User: The target is an OmpA family protein from Rhodocyclales, possibly one domain of it: MKLVQRCGIAATVLLLAACGQAPVRTTGQADAVSPVAQEEKALPPVADKPSEAQIMAQVNLDNSVFFPAGGTELDAASLKRLAALAERLKAMEEGIVTLHGYTDHLGSPSYNLAIAEQRVNAVATALRRNGIAATQIRRNAVGSERVPAACRSVQCRRLMRRVELVFGE

The starting binder is a nanobody: QLQLVETGGGLVKPGGSLRLSCVVSGFTIDDYAMAWVRQAPGKELEWVSSIIGFAGASYYEDSVKGRFTISTDNAKNTLYLQMSSLKPEDTAVYYCARNVRLEHEFYHWGQGTQVTVSS

Folding the sequences together gives this model.
């Protein structure tokens, strides 16, 4: 699938310190409220039979940590990334994070749910070690329940094996 | 404070090669997914390639697979795009950016570097 992203903002030169701009850097930013902000835009709608590219595009790469097949332990890179995500959460007024645990579709549903729970628990423990209170963390082990059958490639399955952090609510 | 600087563009004949570089300061590229995105004259932005260093994965738009290679040098905090077998349709301004959703959502763009493939 091709990028149909708008260039957010603009000509850099025009925008102030707007970070992330032209052709799309926005400084600002953006749009609606312009800045141009940031070029956040809605994800493409999921079709009845989404392509593998559409499935992979649903993953938030900024807010996810990834696992090898069957793995539930966080490596050093993931721990470093979670420390940075914890700092973002601390900067939010009344920050809540929901941890969504996913697996690829290989293996039984009950095995995949157990793996997803372990991944979520590992991430929650890492956030707690970085000063996030238990009351700020909500857990949702999904497993493979929502992994589309079209996600067959190694590259697609790698993106499914993750915990995705959703900030707010 | 946050800065991404692309270099390495230029004029090249069809079939030629170029290597683009993007030096990043203000954040560590290994902590994020990074992408190359391009814009040809009169066209919308087109995702070219992404690398997710912390997951050990690279992705390519179909028309560049086998011709382009994305890579990083984390010690230099630099993203690369090795381009070979260049075609006139690869003519565009190439930008590096942080990639939030594969193929779609990008932040912190650089200034861009022009690649022109012409006889």

Where does it sit on the target?

Expert: Numbering each chain sequentially, without an antibody scheme, it covers the target's loop around N60, L61 and D62, the strand residue F66, and helical residues including M56, K80, R81, Q155, R158 and L159. The site mixes hydrophobic side chains with charged ones, and all three CDRs reach it. Every structure and binding effect here is a computed estimate that only experiments could confirm.

User: The first candidate is F106R, in CDR3, where F106 only grazes the target's E39. Does it disrupt the binder's association with the target?

Expert: Yes, association is predicted to suffer, so the starting design remains the incumbent. No reliable pose emerges. So faint a contact does not explain the loss, though the ring may help shape CDR3.

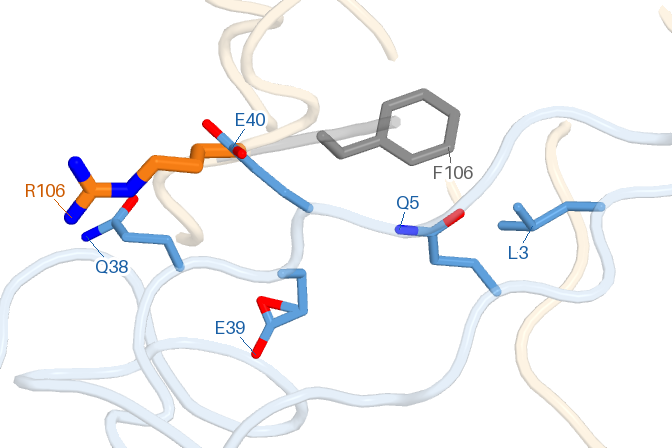
F106R near target Q38, E39 and E40, with the old side chain gray, the new one orange and the target's residues blue. These views use one predicted model apiece and draw its polar contacts as dashes; the text follows the consensus of the predictions, so the two can differ.

User: Its neighbour Y107 makes no lasting contact with the target. Does Y107D leave binding intact?

Expert: No, it impairs predicted binding, and the binder's placement becomes uncertain. An added negative charge may be unwelcome near the target's acidic E39, E40 and D62.

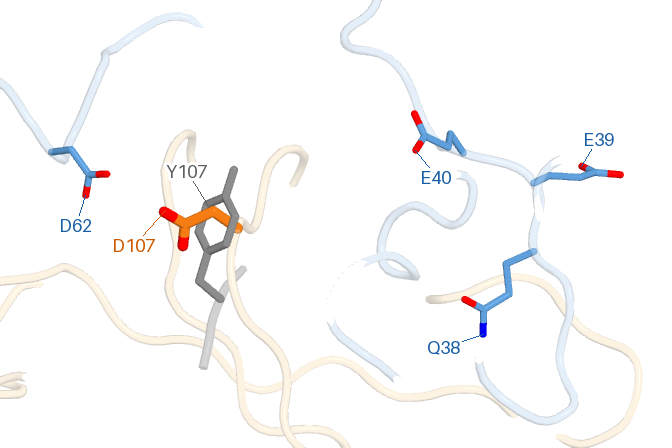
Y107D with target Q38, E39, E40 and D62.

User: Binder E105 just brushes target E39. Would you expect E105N to destabilise the complex?

Expert: Yes, the complex is likely destabilised, with no dependable pose. Removing an acid beside another acid might seem helpful, so the contacts leave this result unexplained.

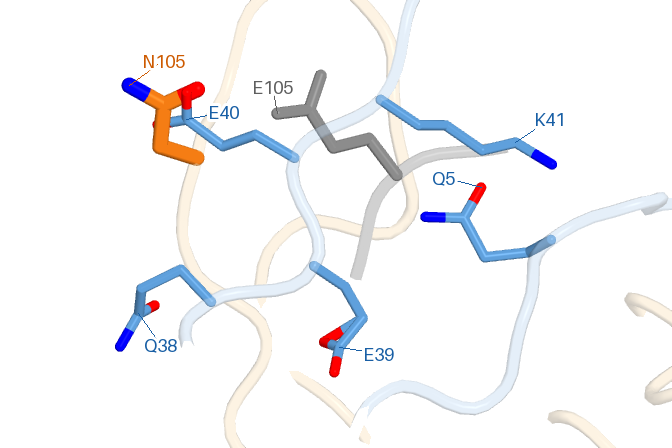
E105N with target E39, E40 and K41.

User: In CDR2, F54 rests against target F66 and R81. In CDR3, V100 lies against target D62 and shares a backbone hydrogen bond with L61. Does F54R/V100I disrupt association?

Expert: Yes, modelled association is disrupted, and the new contacts cannot be assigned. Arginine would replace an aromatic contact with a positive charge near target R81, while isoleucine might crowd the backbone pairing. Either substitution could be responsible.

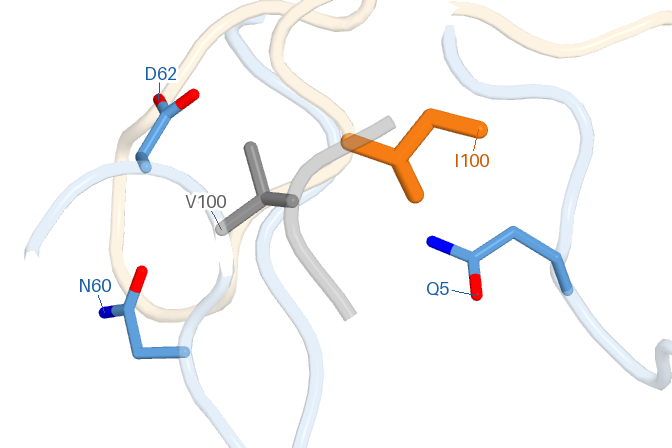
V100I with target N60 and D62.

User: I52, in CDR2, sits against target L61. Does I52L leave binding intact?

Expert: Yes, and it improves predicted binding, making this candidate the incumbent. L52 still meets target L61, but the binder shifts: its A57 now contacts target R158, and its H104 contacts the target's own A57. Leucine branches farther from the backbone than isoleucine, which may let the surfaces settle together more closely.

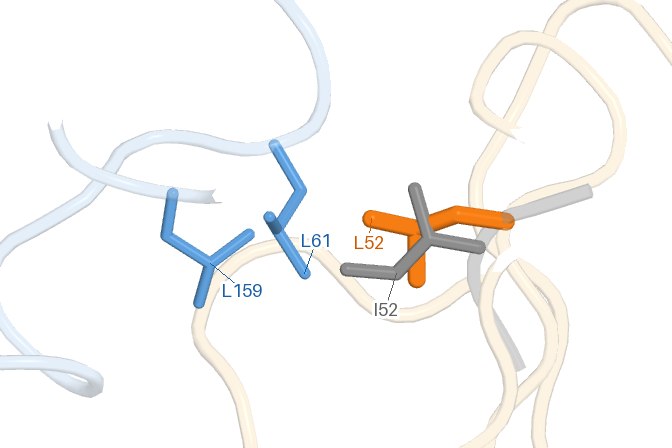
I52L with target L61 and L159.

User: In that incumbent's CDR3, R101 lies along target L43 and N60 and hydrogen-bonds to the backbone of Q58. Binder E105 presses against the target's like-charged E40. Would you expect R101W/E105K to destabilise the complex?

Expert: Yes, it is likely destabilised severely, and no trustworthy pose remains. Lysine ought to suit target E40, but any benefit may be outweighed by losing the arginine's reach and hydrogen bond. The pair does not separate these effects.

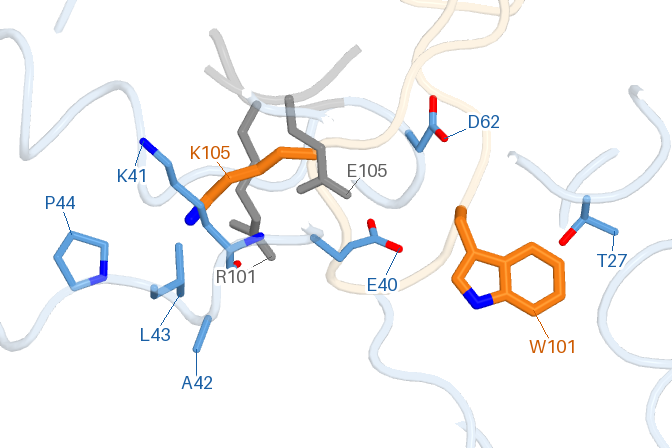
R101W/E105K with target E40, K41, L43 and D62.

User: L102, also in CDR3, touches target M56. Does L102I disrupt association?

Expert: No, predicted association is essentially unaffected, and the incumbent keeps L102. In a shifted pose, I102 meets target L61 instead, while binder A55 loses contact with target F66. The rearrangement seems to trade hydrophobic contacts for no net gain.

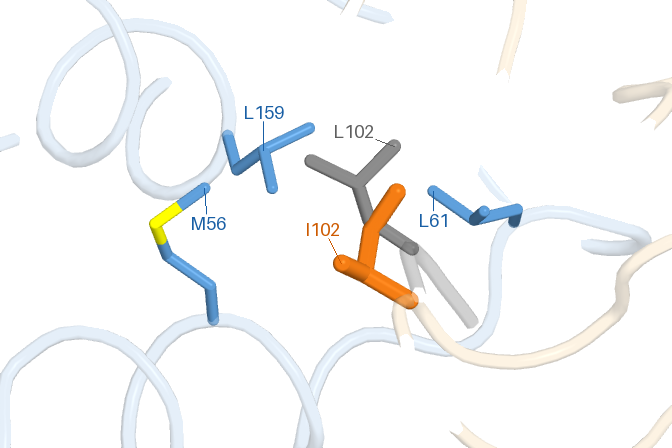
L102I with target M56, L61 and L159.

User: Y59, in CDR2, nestles among target M56, Q155 and L159 and hydrogen-bonds to the Q155 backbone. Does Y59R leave binding intact?

Expert: No, it greatly impairs computed binding, leaving the pose unresolved. Arginine probably cannot replace a flat ring against methionine and leucine, and it would bring positive charge near target R158.

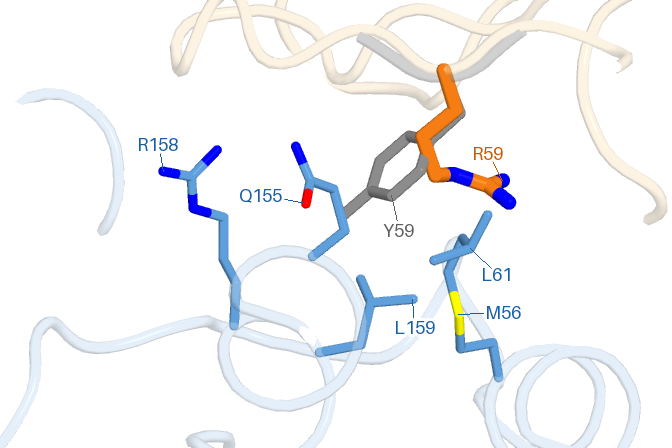
Y59R with target M56, Q155, R158 and L159.

User: R101F changes only the arginine that contacts target L43, N60 and the Q58 backbone. Would you expect it to destabilise the complex?

Expert: Yes, a large loss of stability is expected, with no clear placement of the binder. Phenylalanine's side chain cannot donate a hydrogen bond, and, like tryptophan, it may fit poorly where a slender, flexible one lies.

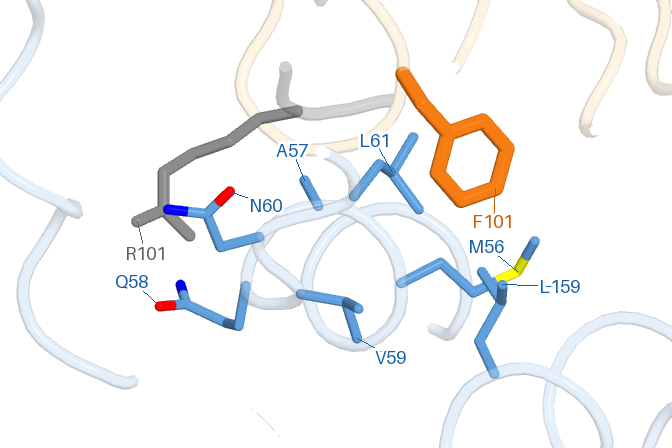
R101F with target Q58, V59, N60 and L61.

User: H104, in CDR3, leans on target A57. Does H104V disrupt association?

Expert: No, association is predicted to be promoted, and H104V joins I52L in the incumbent. The pose adjusts, with V104 touching both K41 and A57 of the target. A compact nonpolar side chain plausibly suits the alanine methyl and the lysine's hydrocarbon stem.

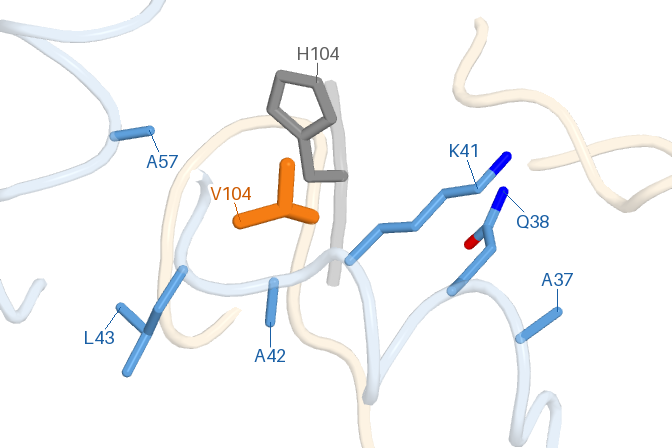
H104V with target K41, L43 and A57.

User: With that valine against target K41 and A57, does V104W leave binding intact?

Expert: No, predicted binding falls sharply, and there is no credible pose to inspect. Valine outranks both histidine and tryptophan here, which suggests that space is limited.

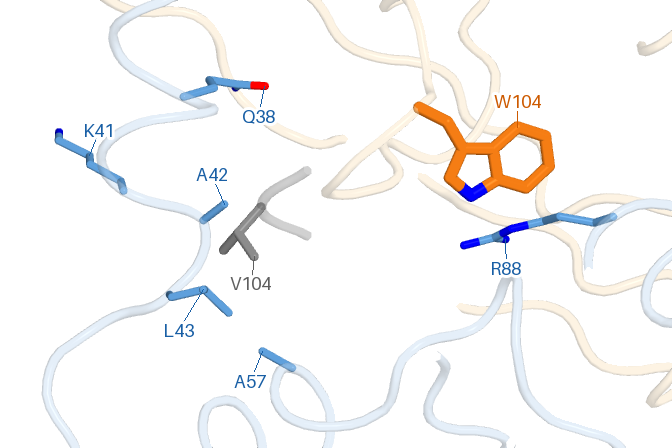
V104W with target K41, L43 and A57.

User: R98, at the base of CDR3, forms a salt bridge with target D62. Would you expect R98Q to destabilise the complex?

Expert: Yes, the complex is likely destabilised, so R98 stays. Q98 still hydrogen-bonds to target D62, and a shift brings binder L102 onto target L61. Those contacts apparently do not compensate for the lost pairing of opposite charges.

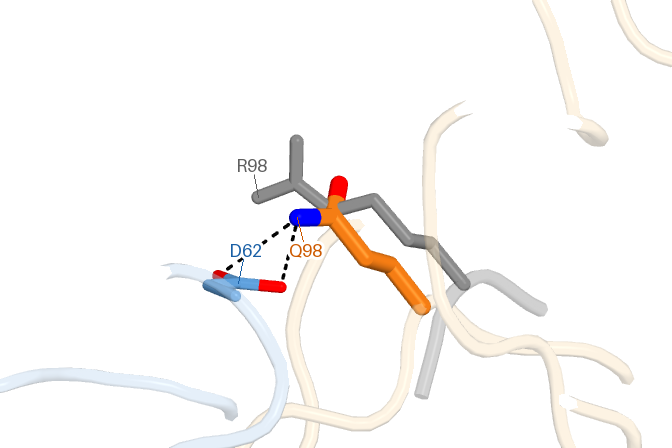
R98Q with target D62.

User: E103, in CDR3, hardly reaches target A53. Does E103R disrupt association?

Expert: No, modelled association is promoted, and the incumbent takes on E103R. The binder repositions, and R103 rests against target A53. The longer side chain may simply reach that helix better, since no new salt bridge appears.

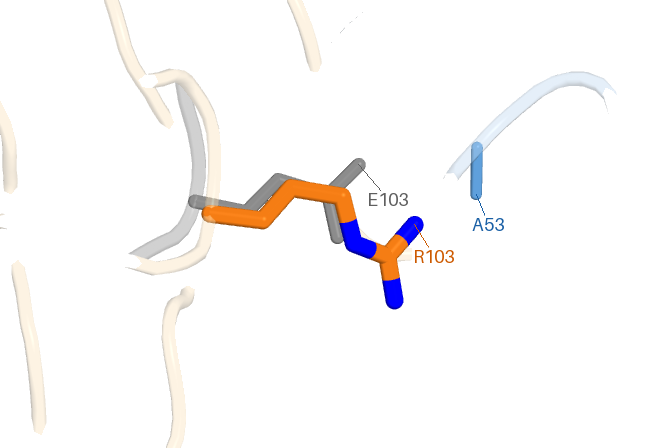
E103R with target A53.

User: Binder V100 still pairs with the backbone of target L61 and touches D62, while binder R101 meets target N60 and bonds to the Q58 backbone. Does V100F/R101Y leave binding intact?

Expert: No, it is predicted to impair binding badly, and the pose is undetermined. Two rings may crowd this close approach to the target's loop. The result echoes the other aromatic substitutions at 101, so V100F cannot be judged separately.

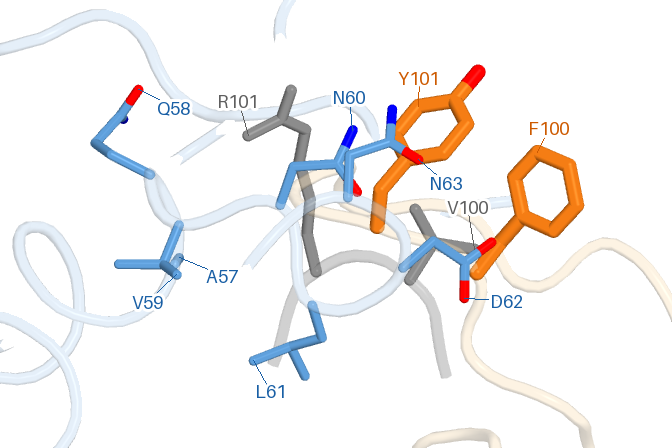
V100F/R101Y with target Q58, N60, L61 and D62.

User: Y59Q puts a neutral side chain where tyrosine contacts target M56, Q155 and L159. Would you expect it to destabilise the complex?

Expert: Yes, the complex is likely far less stable, with no reliable geometry. Since glutamine and arginine both do poorly, charge alone is an unlikely explanation. The site seems to need the ring's broad surface, with a hydroxyl placed for the target's Q155 backbone.

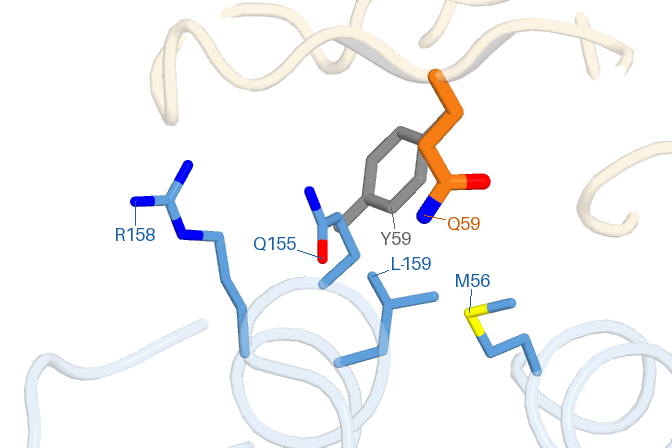
Y59Q with target M56, Q155, R158 and L159.

User: A33, in CDR1, touches target L61. Does A33M disrupt association?

Expert: Yes, predicted association is strongly disrupted, and the binder finds no convincing position. Alanine's methyl already reaches that leucine, so methionine probably adds bulk where there is no room.

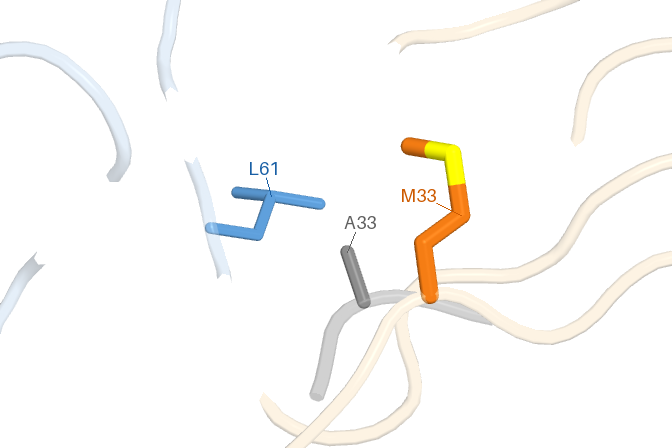
A33M with target L61.

User: Binder F54 lies against target F66 and R81, and binder L102 against target M56. Does F54A/L102N leave binding intact?

Expert: No, computed binding is much weaker, and the new contacts are uncertain. Both substitutions remove hydrophobic surface, one by shortening and one by adding polarity. That probably explains the loss, though their shares are unknown.

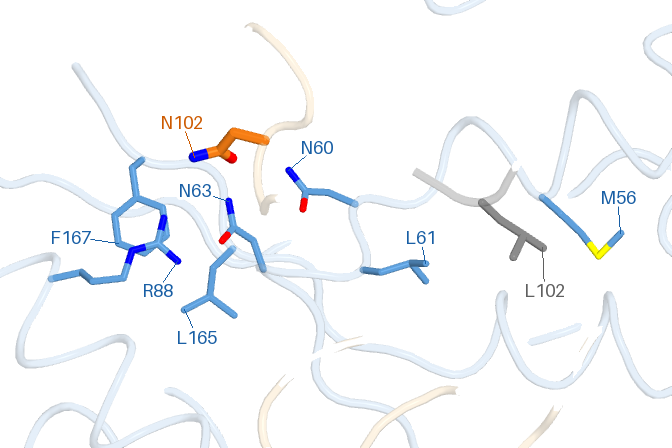
L102N with target M56, N60 and L61.

User: A55, in CDR2, touches target F66, while binder Y107 has no consistent partner. Would you expect A55I/Y107H to destabilise the complex?

Expert: No, the complex is likely stabilised, and both substitutions enter the incumbent. I55 lies against target F66 and R158, and its backbone hydrogen-bonds to R158. H107 only skims target E40. The contacts suggest that isoleucine fills spare room, but neither substitution is tested alone.

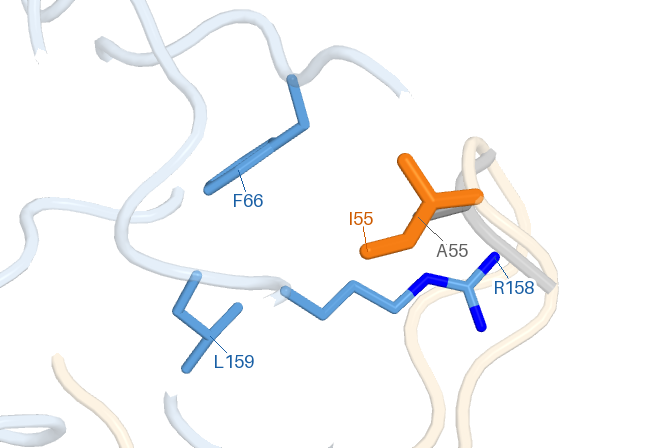
A55I with target F66, R158 and L159.

User: Which candidate ranks best overall?

Expert: The one carrying I52L/A55I/E103R/H104V/Y107H, whose predicted binding is far better than the starting design's and whose interface is modelled with confidence: QLQLVETGGGLVKPGGSLRLSCVVSGFTIDDYAMAWVRQAPGKELEWVSSILGFIGASYYEDSVKGRFTISTDNAKNTLYLQMSSLKPEDTAVYYCARNVRLRVEFHHWGQGTQVTVSS

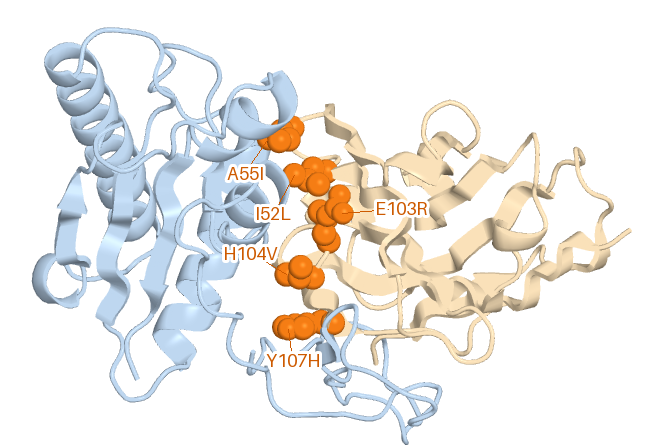
The whole final complex, with the target pale blue, the binder pale orange and the side chains that differ from the start as orange spheres.

User: What does this target want from a binder?

Expert: The predictions favour closely fitted hydrophobic contacts, supported by a few polar ones. Against target L61, they favour a small A33 and leucine at 52. Around target F66 and R158, they favour an aromatic F54 and an aliphatic I55, although the evidence for both comes from paired substitutions. Binder Y59 appears especially important, spanning target M56, Q155 and L159. Binder D31 keeps a salt bridge to target K80, but its contribution is untested.

In CDR3, they favour R98 for the charge of target D62, the backbone pairing of V100 with target L61, and a long hydrogen-bond donor, R101, for the target's Q58 backbone. Position 102 accepts leucine or isoleucine, while a long R103 and a compact V104 suit target A53 and A57.

They argue against bulk at binder positions 33 and 104, aromatic rings at 101, flexible polar replacements for Y59, neutralising R98 and an acid at 107. They also favour keeping E105 and F106, whose sparse contacts do not make them free to change.